# A nanobody against bacterial arylamine N-acetyltransferase, swap by swap

The surface this nanobody covers on bacterial arylamine N-acetyltransferase is built from β-strands and nearby loops, with aromatic and aliphatic side chains lying among charged ones. Every structure here is predicted, and every verdict on binding is computed from those structures rather than measured.

Target sequence: MNNIQRQQYFKRLELSEVDKTYAGLKALQEQHMKKIPFENLDVVVGRDILLSPEYLFNKIVERKRGGYCFELNLLYASLLSSLGFKPKPVMGRVWLRNPKQMPPRNHLAHLLTLEEKTYLTDVGFGALAPRVPLDINSSQEIEDGDGIVRIINTAPNQYMVQRKVASQWENQYSFEDIEISHDDIQIANFFMSKSESSHFYQHRFIGIFTEDGRMGLFDNKLTKRIGINTVESSDVSTPEKWLSTLKNTFNMELDFSDNELSILFSINRG

Starting nanobody: QVQLQESGGGLVQPGGSLRLSCAASGTDDLSYNIGWYRQAPGKERELVASIDILFGTLYAESVEGRFTISRDNVKNTLYLQMNSLKPEDTAMYYCRDESTKSWGQGTQVTVSS

Predicted starting complex, target first:
């Protein structure tokens, strides 16, 4: 990522360039989550999900789209590297729905070492991702603005991200601090975007963090949440209202053809 | 086709507790997005609590701290634990699978002295 691209990225984030510190990392992570949405719309319309740095920069920064975990976290790692951070990729397993069997490695995040502490940094979970980088070697309870989160060590090099909900710890995702390859990421990306068993293409998902909570759009249902509370819920059922919601609420521009728009609004005709 | 059957409703005094169940059939797993809604007489259906791919567990402000949603993936069952019940909680309670847009038949909760 060159200096011009980095300046464009910080403009997309509405953030001044940061120092290579924990405070700088925290500002990057939080602002990234507030300005760039999680969304699956390219999967829904049948586009291939390409993970090259050039494509991701064009999609997310220049065309002002969002993406899902692989897209968001790979582009974020490219920004981190250009700032002199040393991100190490880790793959995770999503536990949010208490799966009956061990879920696949279908999430991507990064570890960073700053001042001899190793932090988990993640801008692409698409759910209750921690809003701040978390020290993987501390089980301290952290208030992150959305509630209380922690990381626990479950076995050597194995970790679980947890969020406290109604006084109980809920598993978010696990990860392992092991070497992974780019091909491991590509295999997971193909599975999540193309496999029928992922169900990721069956519904429209758009999410963004706000100053005090989160906004989400699941198909036509718009929901605002602060902490564990739903504070607003409405139906945005016309295509025109749905499209304007992406621009006004989710900080997105659209780049779909008429055919792609037709696919987008024909899903779940049940 | 997913089928949802609610149970556990009934008459309870203010301050009491009830646990609602929603058994899902016609599927191997509960949906990504599944939750509880309620409808009081003369009012619109409103969200009470849900489990959601984007947000995890959600609660309406009016029930936060009193109600707990949970799921048992072995039994394909969604639960709503309702504590410190108030007369305002009187409603028909429905389970909804947001992926299939399926509703259950409902179970009545009445909070009355």
């Amino acid at each position: 990522m060159n200096n011009i691209q980095r300046q464009q990225y910080f403009k997309r984030l509405e953030l001044s360039e940061v120092d290579k510190t924990y405070a700088g990392l925290k500002a990057l992570q939080e602002q990234h989550m507030k300005k760039i949405p999680f969304e699956n719309l390219d999967v829904v319309v049948g586009r291939d999900i390409l993970l090259s740095p050039e494509y991701l920069f064009n999609k997310i920064v220049e065309r002002k789209r969002g993406g899902y975990c692989f897209e968001l976290n790979l582009l974020y790692a490219s920004l981190l590297s250009s700032l002199g951070f040393k991100p190490k990729p880790v793959m995770g397993r999503v536990w949010l729905r208490n799966p009956k069997q061990m879920p696949p490695r279908n999430h991507l995040a990064h570890l960073l070492t700053l001042e001899e502490k190793t932090y988990l940094t993640d801008v692409g979970f698409g759910a209750l991702a921690p809003r701040v980088p978390l020290d993987i070697n501390s089980s301290q309870e952290i208030e992150d603005g959305d509630g209380i989160v922690r990381i626990i060590n479950t076995a050597p090099n194995q970790y679980m991200v947890q969020r406290k909900v109604a006084s109980q710890w809920e598993n978010q995702y696990s990860f392992e601090d092991i070497e992974i390859s780019h091909d491991d990421i590509q295999i997971a990306n193909f599975f999540m975007s193309k496999s029928e068993s992922s169900h990721f293409y069956q519904h429209r998902f758009i999410g963004i963090f706000t100053e005090d909570g989160r906004m989400g759009l699941f198909d036509n249902k718009l929901t605002k949440r602060i902490g564990i509370n739903t504070v607003e819920s409405s139906d945005v059922s016309t295509p025109e209202k749905w499209l304007s919601t992406l621009k006004n609420t989710f900080n997105m521009e659209l780049d779909f053809s008429d055919n792609e728009l037709s696919i987008l609004f024909s899903i779940n005709r049940g | 086709q997913v089928q949802l059957q609610e149970s556990g409703g009934g008459l309870v005094q203010p301050g009491g507790s009830l646990r609602l169940s929603c058994a899902a059939s016609g599927t191997d797993d509960l949906s990504y997005n599944i939750g509880w809604y309620r409808q009081a007489p003369g009012k619109e259906r409103e969200l009470v609590a849900s489990i959601d791919i984007l947000f995890g567990t959600l609660y309406a402000e009016s029930v936060e701290g009193r109600f707990t949603i949970s799921r048992d993936n072995v039994k394909n069952t969604l639960y709503l634990q309702m504590n410190s019940l108030k007369p305002e909680d009187t409603a028909m309670y429905y389970c909804r699978d947001e992926s299939t847009k399926s509703w259950g038949q409902g179970t009545q909760v009445t909070v009355s002295s």

Residues are numbered sequentially along each chain, not by an antibody scheme. All swaps are in the nanobody, and each trial is compared with the baseline, the best design so far.

## Trial 1: L54R

Leu54, in the binder's CDR2 loop, rests against the target's Phe38, Phe205, Ile206 and Gly216. Swapping it for arginine gives a large predicted loss in affinity.

The variant has no reliable pose, so its contacts cannot be read. Plausibly, this version of the binder cannot offset the cost of putting a charge among nonpolar groups. Leucine stays.

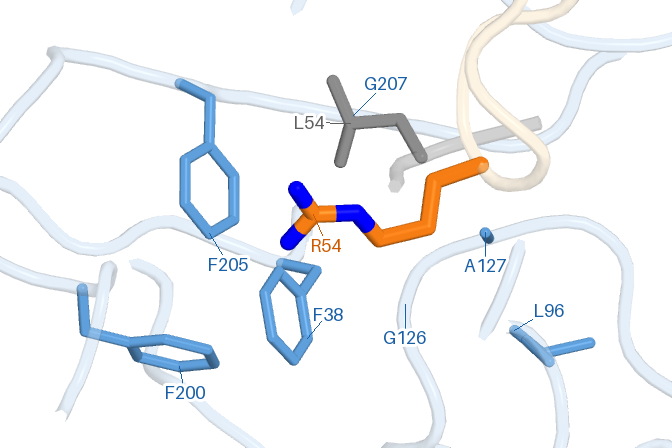
L54R near target Phe38, Gly126, Ala127 and Phe205, with the old side chain gray, the new one orange and target residues blue. The close-ups each come from a single predicted structure, whose polar contacts are dashed; some don't hold up in repeat predictions, and the text doesn't count them.

## Trial 2: S99T

Ser99 in CDR3 lies against the target's His203. Carrying S99T, the binder is predicted to form a weaker interaction than the baseline does.

No dependable placement emerges. Threonine's branch next to the backbone may fit poorly here, though there are no contacts to confirm that. The swap is dropped.

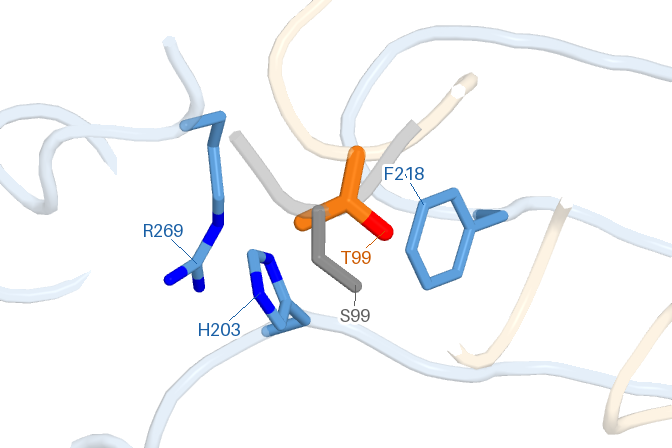
S99T with target His203, Phe218 and Arg269.

## Trial 3: G56V

Gly56 in CDR2 has no consistent contact with the target. Of the baseline and the G56V variant, the better predicted binder is the baseline, by far.

The variant cannot be positioned with confidence. Glycine allows backbone angles that valine resists, so it may shape the loop for its neighbours. It is retained.

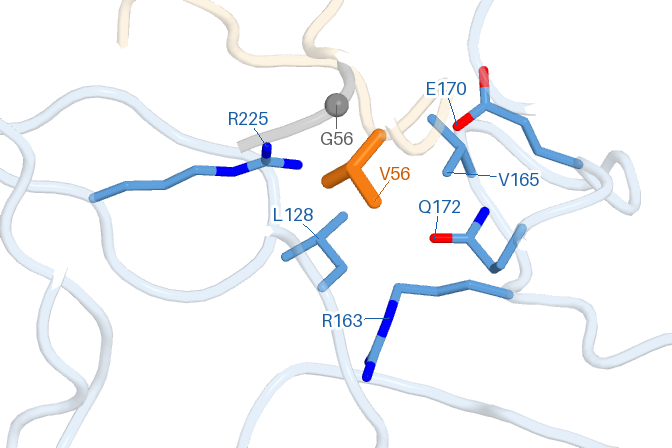
G56V laid onto the earlier design's pose, near target Leu128, Val165, Glu170 and Arg225.

## Trial 4: T57Y and S99E

The binder's Thr57 touches target Val165 and hydrogen-bonds to target Glu170, while its Ser99 meets target His203. Together, T57Y and S99E are predicted to make it bind far better than the baseline.

Tyr57 still leans on Val165, and Glu99 only grazes target His199, His203 and Phe218. Binder Leu54 loses contact with target Phe38, as does binder Glu98 with Phe218. These contacts do not explain the gain, and neither swap can be credited alone. Both enter the baseline.

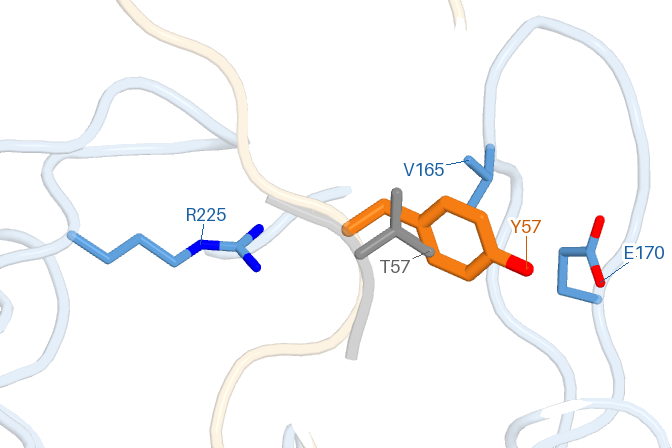
T57Y with target Val165, Glu170 and Arg225.

## Trial 5: D29S

Asp29 in CDR1 forms a salt bridge with the target's Lys100. Relative to the baseline, D29S is expected to be about neutral for binding.

Ser29 gives up the bridge and just brushes target Arg97. The ion pair may contribute little, as often happens when water competes for both charges. Aspartate remains.

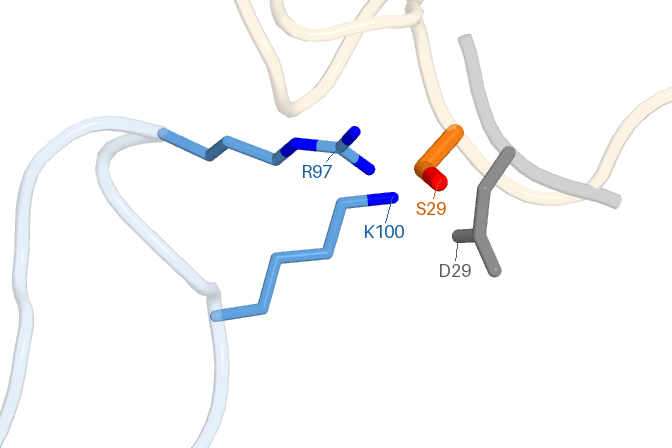
D29S with target Arg97 and Lys100.

## Trial 6: D52E

Asp52 in CDR2 makes no lasting contact with the target. Predicted binding after D52E is better than the baseline's.

Glu52 forms a salt bridge with target Lys221, probably because one extra methylene brings the same charge within reach. The gain comes despite lost backbone hydrogen bonds from binder Phe55 and Asn73 to target Arg225 and Lys100, respectively. D52E is carried forward.

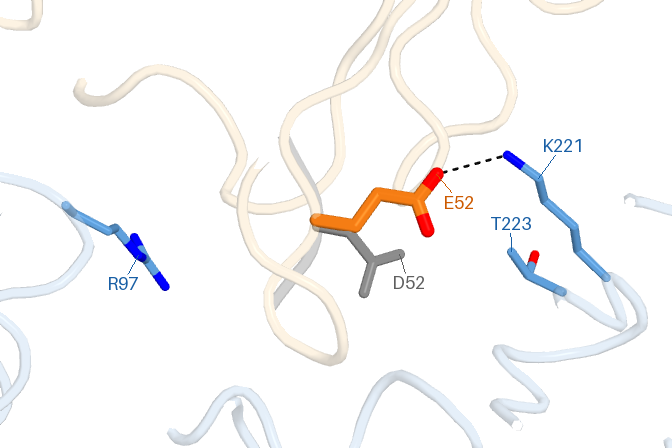
D52E with target Arg97, Lys221 and Thr223.

## Trial 7: Y32F

Tyr32 in CDR1 sits against target Arg97 and His199 and hydrogen-bonds to the arginine. Y32F yields essentially no change in computed affinity.

Phe32 keeps both packing partners without that bond. Meanwhile, binder Arg71 meets Arg97, and binder Asn73 regains its backbone bond to target Lys100. Either the lost bond matters little or these contacts compensate. The baseline keeps tyrosine.

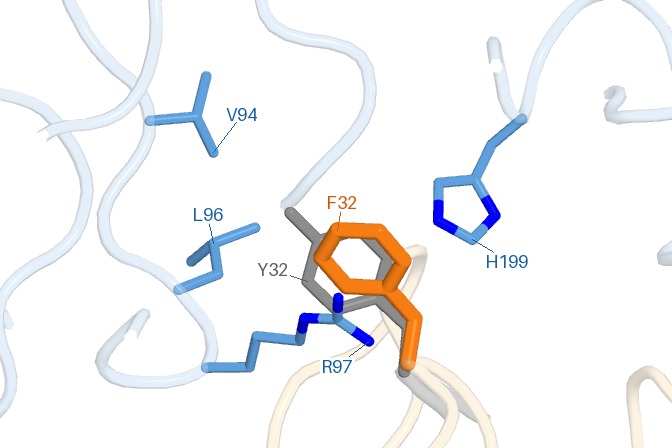
Y32F with target Val94, Leu96, Arg97 and His199.

## Trial 8: F55N and G56L

The binder's Phe55 covers the target's strand residues Arg214, Met215, Gly216, Thr223 and Arg225, while its Gly56 now skims target Leu128. With F55N and G56L, the modelled interaction is far weaker than the baseline's.

No trustworthy pose is found. Asparagine may be too small and polar to replace the ring, and leucine may distort the loop, echoing G56V. Their effects cannot be separated, and both are discarded.

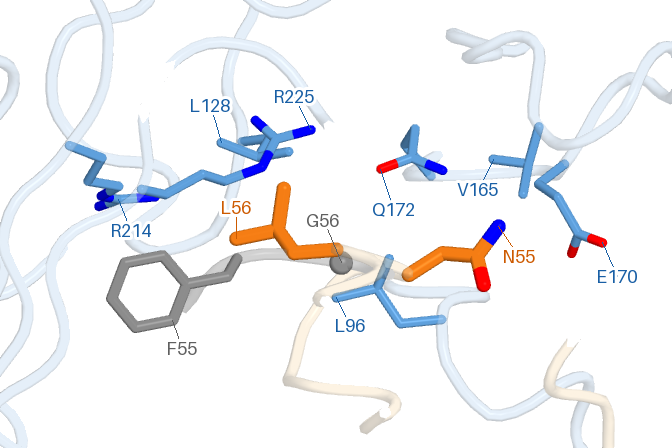
F55N and G56L laid onto the earlier design's pose, near target Leu128, Val165, Arg214 and Arg225.

## Trial 9: F55M

This swap changes only the binder's Phe55, on that same strand patch. Between the baseline and the F55M variant, the prediction favors the variant.

Met55 touches the same residues as the ring did. Next door, binder Leu54 gains target Phe38, Gly126 and Ile206 while leaving Gly216, and binder Glu64 parts from target Asn229. A flexible hydrophobic chain may fill the patch while letting its neighbour settle better. F55M joins the baseline.

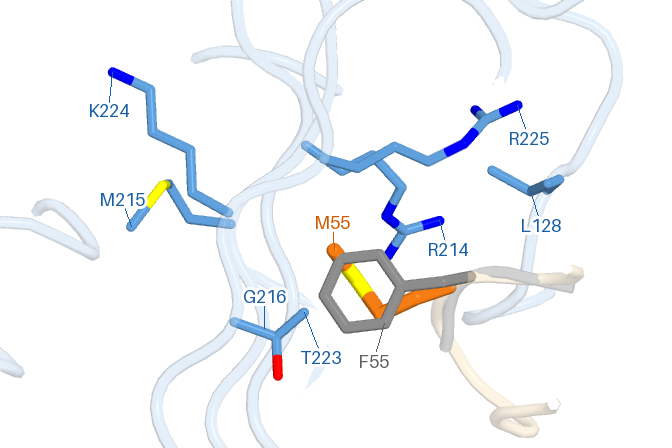
F55M with target Arg214, Met215, Gly216, Thr223 and Arg225.

## Trial 10: K101Y

Lys101 in CDR3 makes a salt bridge with target Asp219. Carrying K101Y, the binder is predicted to bind much like the baseline.

Tyr101 hydrogen-bonds to Asp219 and rests on target Gly270, while binder Leu54, Glu98 and Glu99 each shed some packing. The gains and losses seem to cancel, and lysine stays.

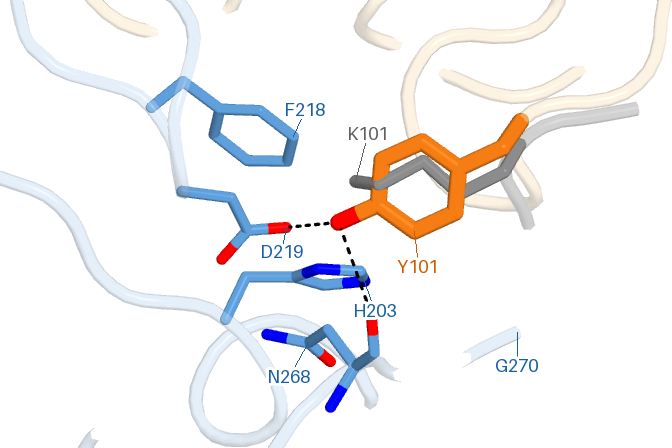
K101Y with target His203, Phe218, Asp219 and Gly270.

## Trial 11: M55W

The binder's Met55 spans target Arg214 through Gly216, along with Thr223 and Arg225. M55W is expected to be strongly detrimental to binding relative to the baseline.

Of those partners, Trp55 keeps only Gly216. Binder Leu54 loses its packing with target Ile206 and its backbone bond to Arg214, and binder Tyr57 loses a hydrogen bond it had acquired with target Glu170. Since phenylalanine and methionine both fit, the larger indole probably displaces the loop. Methionine is kept.

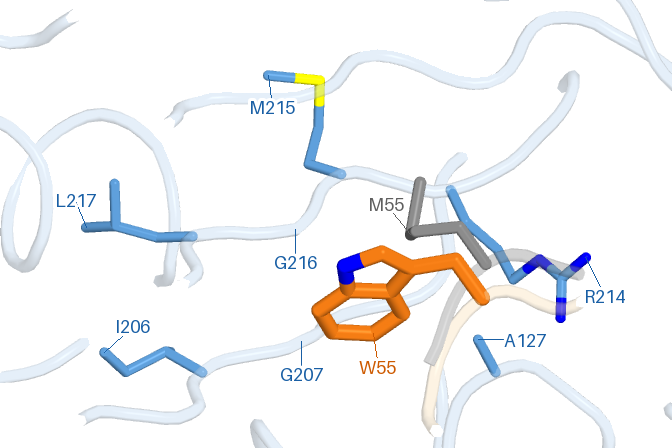
M55W with target Ile206, Arg214, Met215 and Gly216.

## Trial 12: I51V

Ile51 in CDR2 has no regular partner on the target. After I51V, modelled binding is on par with the baseline's.

Val51 makes marginal contact with target Arg97, and binder Leu58 loses touch with target Asn229. Position 51 appears peripheral enough to tolerate a small trim. The swap is not adopted.

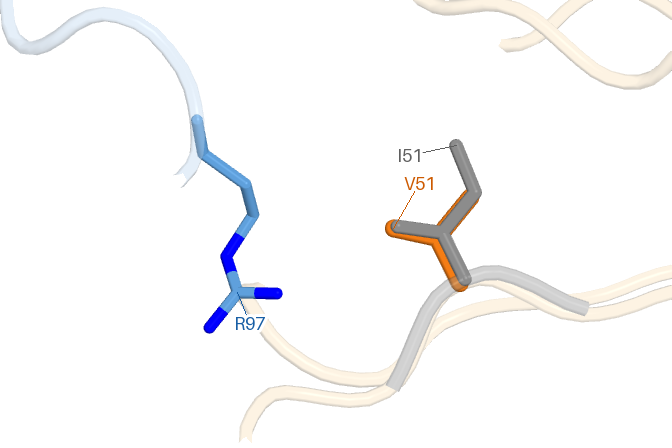
I51V with target Arg97.

## Trial 13: L54R

The binder's Leu54 now contacts target Phe38, Gly126, Phe205 and Ile206, with a backbone hydrogen bond to Arg214. On this baseline, L54R gives a predicted gain in affinity.

Arg54 lies along target Phe38, Gly126, Ala127 and Phe205, keeps the Arg214 bond and adds one to the backbone of Gly126. Binder Glu52 gains packing and a hydrogen bond with target Thr223, and binder Tyr32 bonds to the backbone of target Arg97. In exchange, binder Asp28 loses its backbone bond to target Lys100, and binder Ile53 and Met55 lose packing with target Phe205 and Arg225, respectively.

The same swap fared far worse in trial 1, before T57Y, S99E, D52E and F55M. Some combination of these may seat the loop so that arginine's long stem can pack while its polar tip finds a partner. L54R is carried forward.

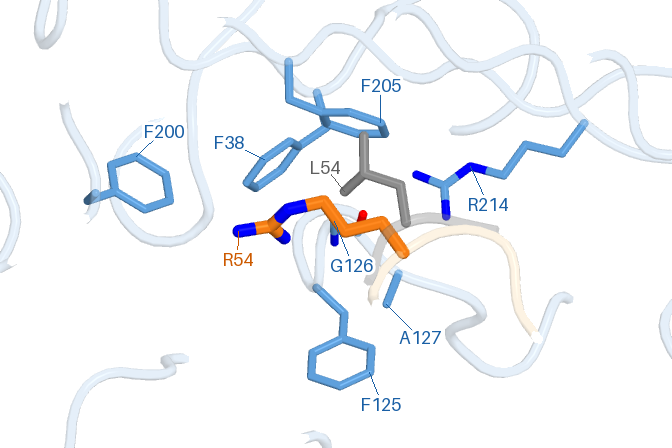
L54R with target Phe38, Gly126, Ala127, Phe205 and Arg214.

## Trial 14: I53V and Y57R

Binder Ile53 touches target Leu96 and Arg97, while binder Tyr57 lies against target Val165 and Glu170 and hydrogen-bonds to the latter. With I53V and Y57R, the predicted interaction roughly matches the baseline's.

Val53 retains only Leu96. Arg57 keeps Val165 and forms a salt bridge with Glu170, and binder Glu64 gains a hydrogen bond to target Asn229. The swaps could offset each other or each be neutral. Neither is kept.

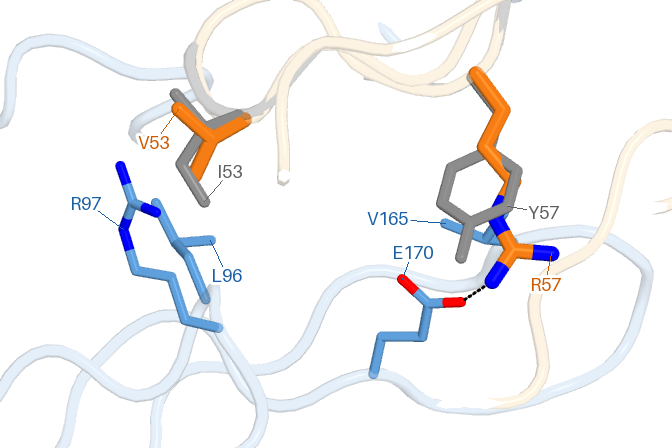
Y57R and I53V with target Leu96, Arg97, Val165 and Glu170.

## Trial 15: E52W

The binder's Glu52 pairs with target Lys221 and both touches and hydrogen-bonds to target Thr223. Of the baseline and the E52W variant, the baseline is much the better predicted binder.

The variant's placement is uncertain. Tryptophan cannot form the salt bridge, but aspartate also lacked it, so added bulk probably contributes to a loss this large. Glutamate stays.

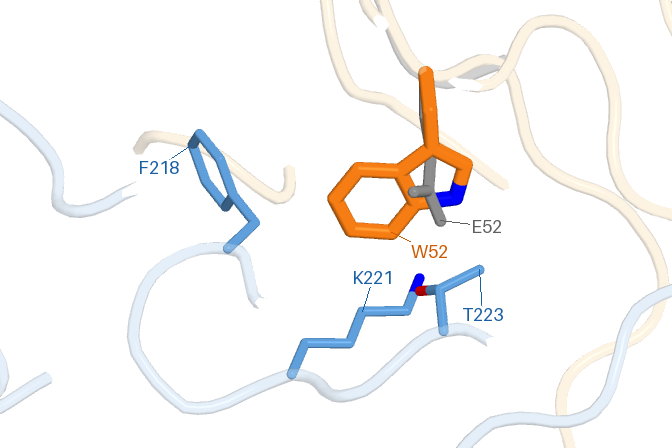
E52W laid onto the earlier design's pose, near target Phe218, Lys221 and Thr223.

## The resulting design

The best design is the one from trial 13, carrying D52E, L54R, F55M, T57Y and S99E. It is predicted to bind far better than the starting nanobody, with a confidently modelled interface.

Final sequence: QVQLQESGGGLVQPGGSLRLSCAASGTDDLSYNIGWYRQAPGKERELVASIEIRMGYLYAESVEGRFTISRDNVKNTLYLQMNSLKPEDTAMYYCRDEETKSWGQGTQVTVSS

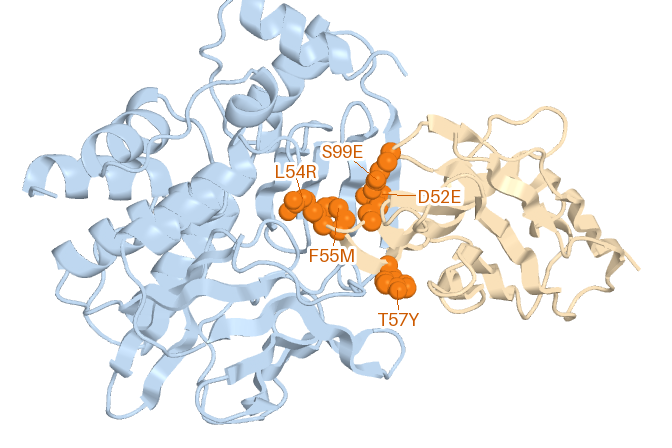
The whole final complex, with the target pale blue, the binder pale orange and side chains that differ from the start as orange spheres.

## What this target wants from a binder

The predictions favor an interface centred on CDR2. They prefer glutamate at binder position 52, long enough to reach target Lys221, and flexible, hydrophobic methionine at 55, over the target strands around Gly216. Arginine at 54 suits the site by target Phe38 and Gly126, but only with the earlier swaps in place. Tyrosine at 57 covers target Val165 and Glu170, and arginine appears tolerable there alongside I53V. Binder Tyr59 adds backbone hydrogen bonds to target Asn229 and Val231.

In the final model, CDR3 supplies complementary charges: its Glu98, Glu99 and Lys101 pair with target Lys221, Arg97 and Asp219, respectively. Not every salt bridge is needed, since those at binder positions 29 and 101 can be exchanged with little predicted effect.

The predictions argue against tryptophan at 52 or 55, threonine at 99 and valine in place of Gly56, as well as F55N combined with G56L. They also suggest retesting a rejected swap once its neighbours have changed.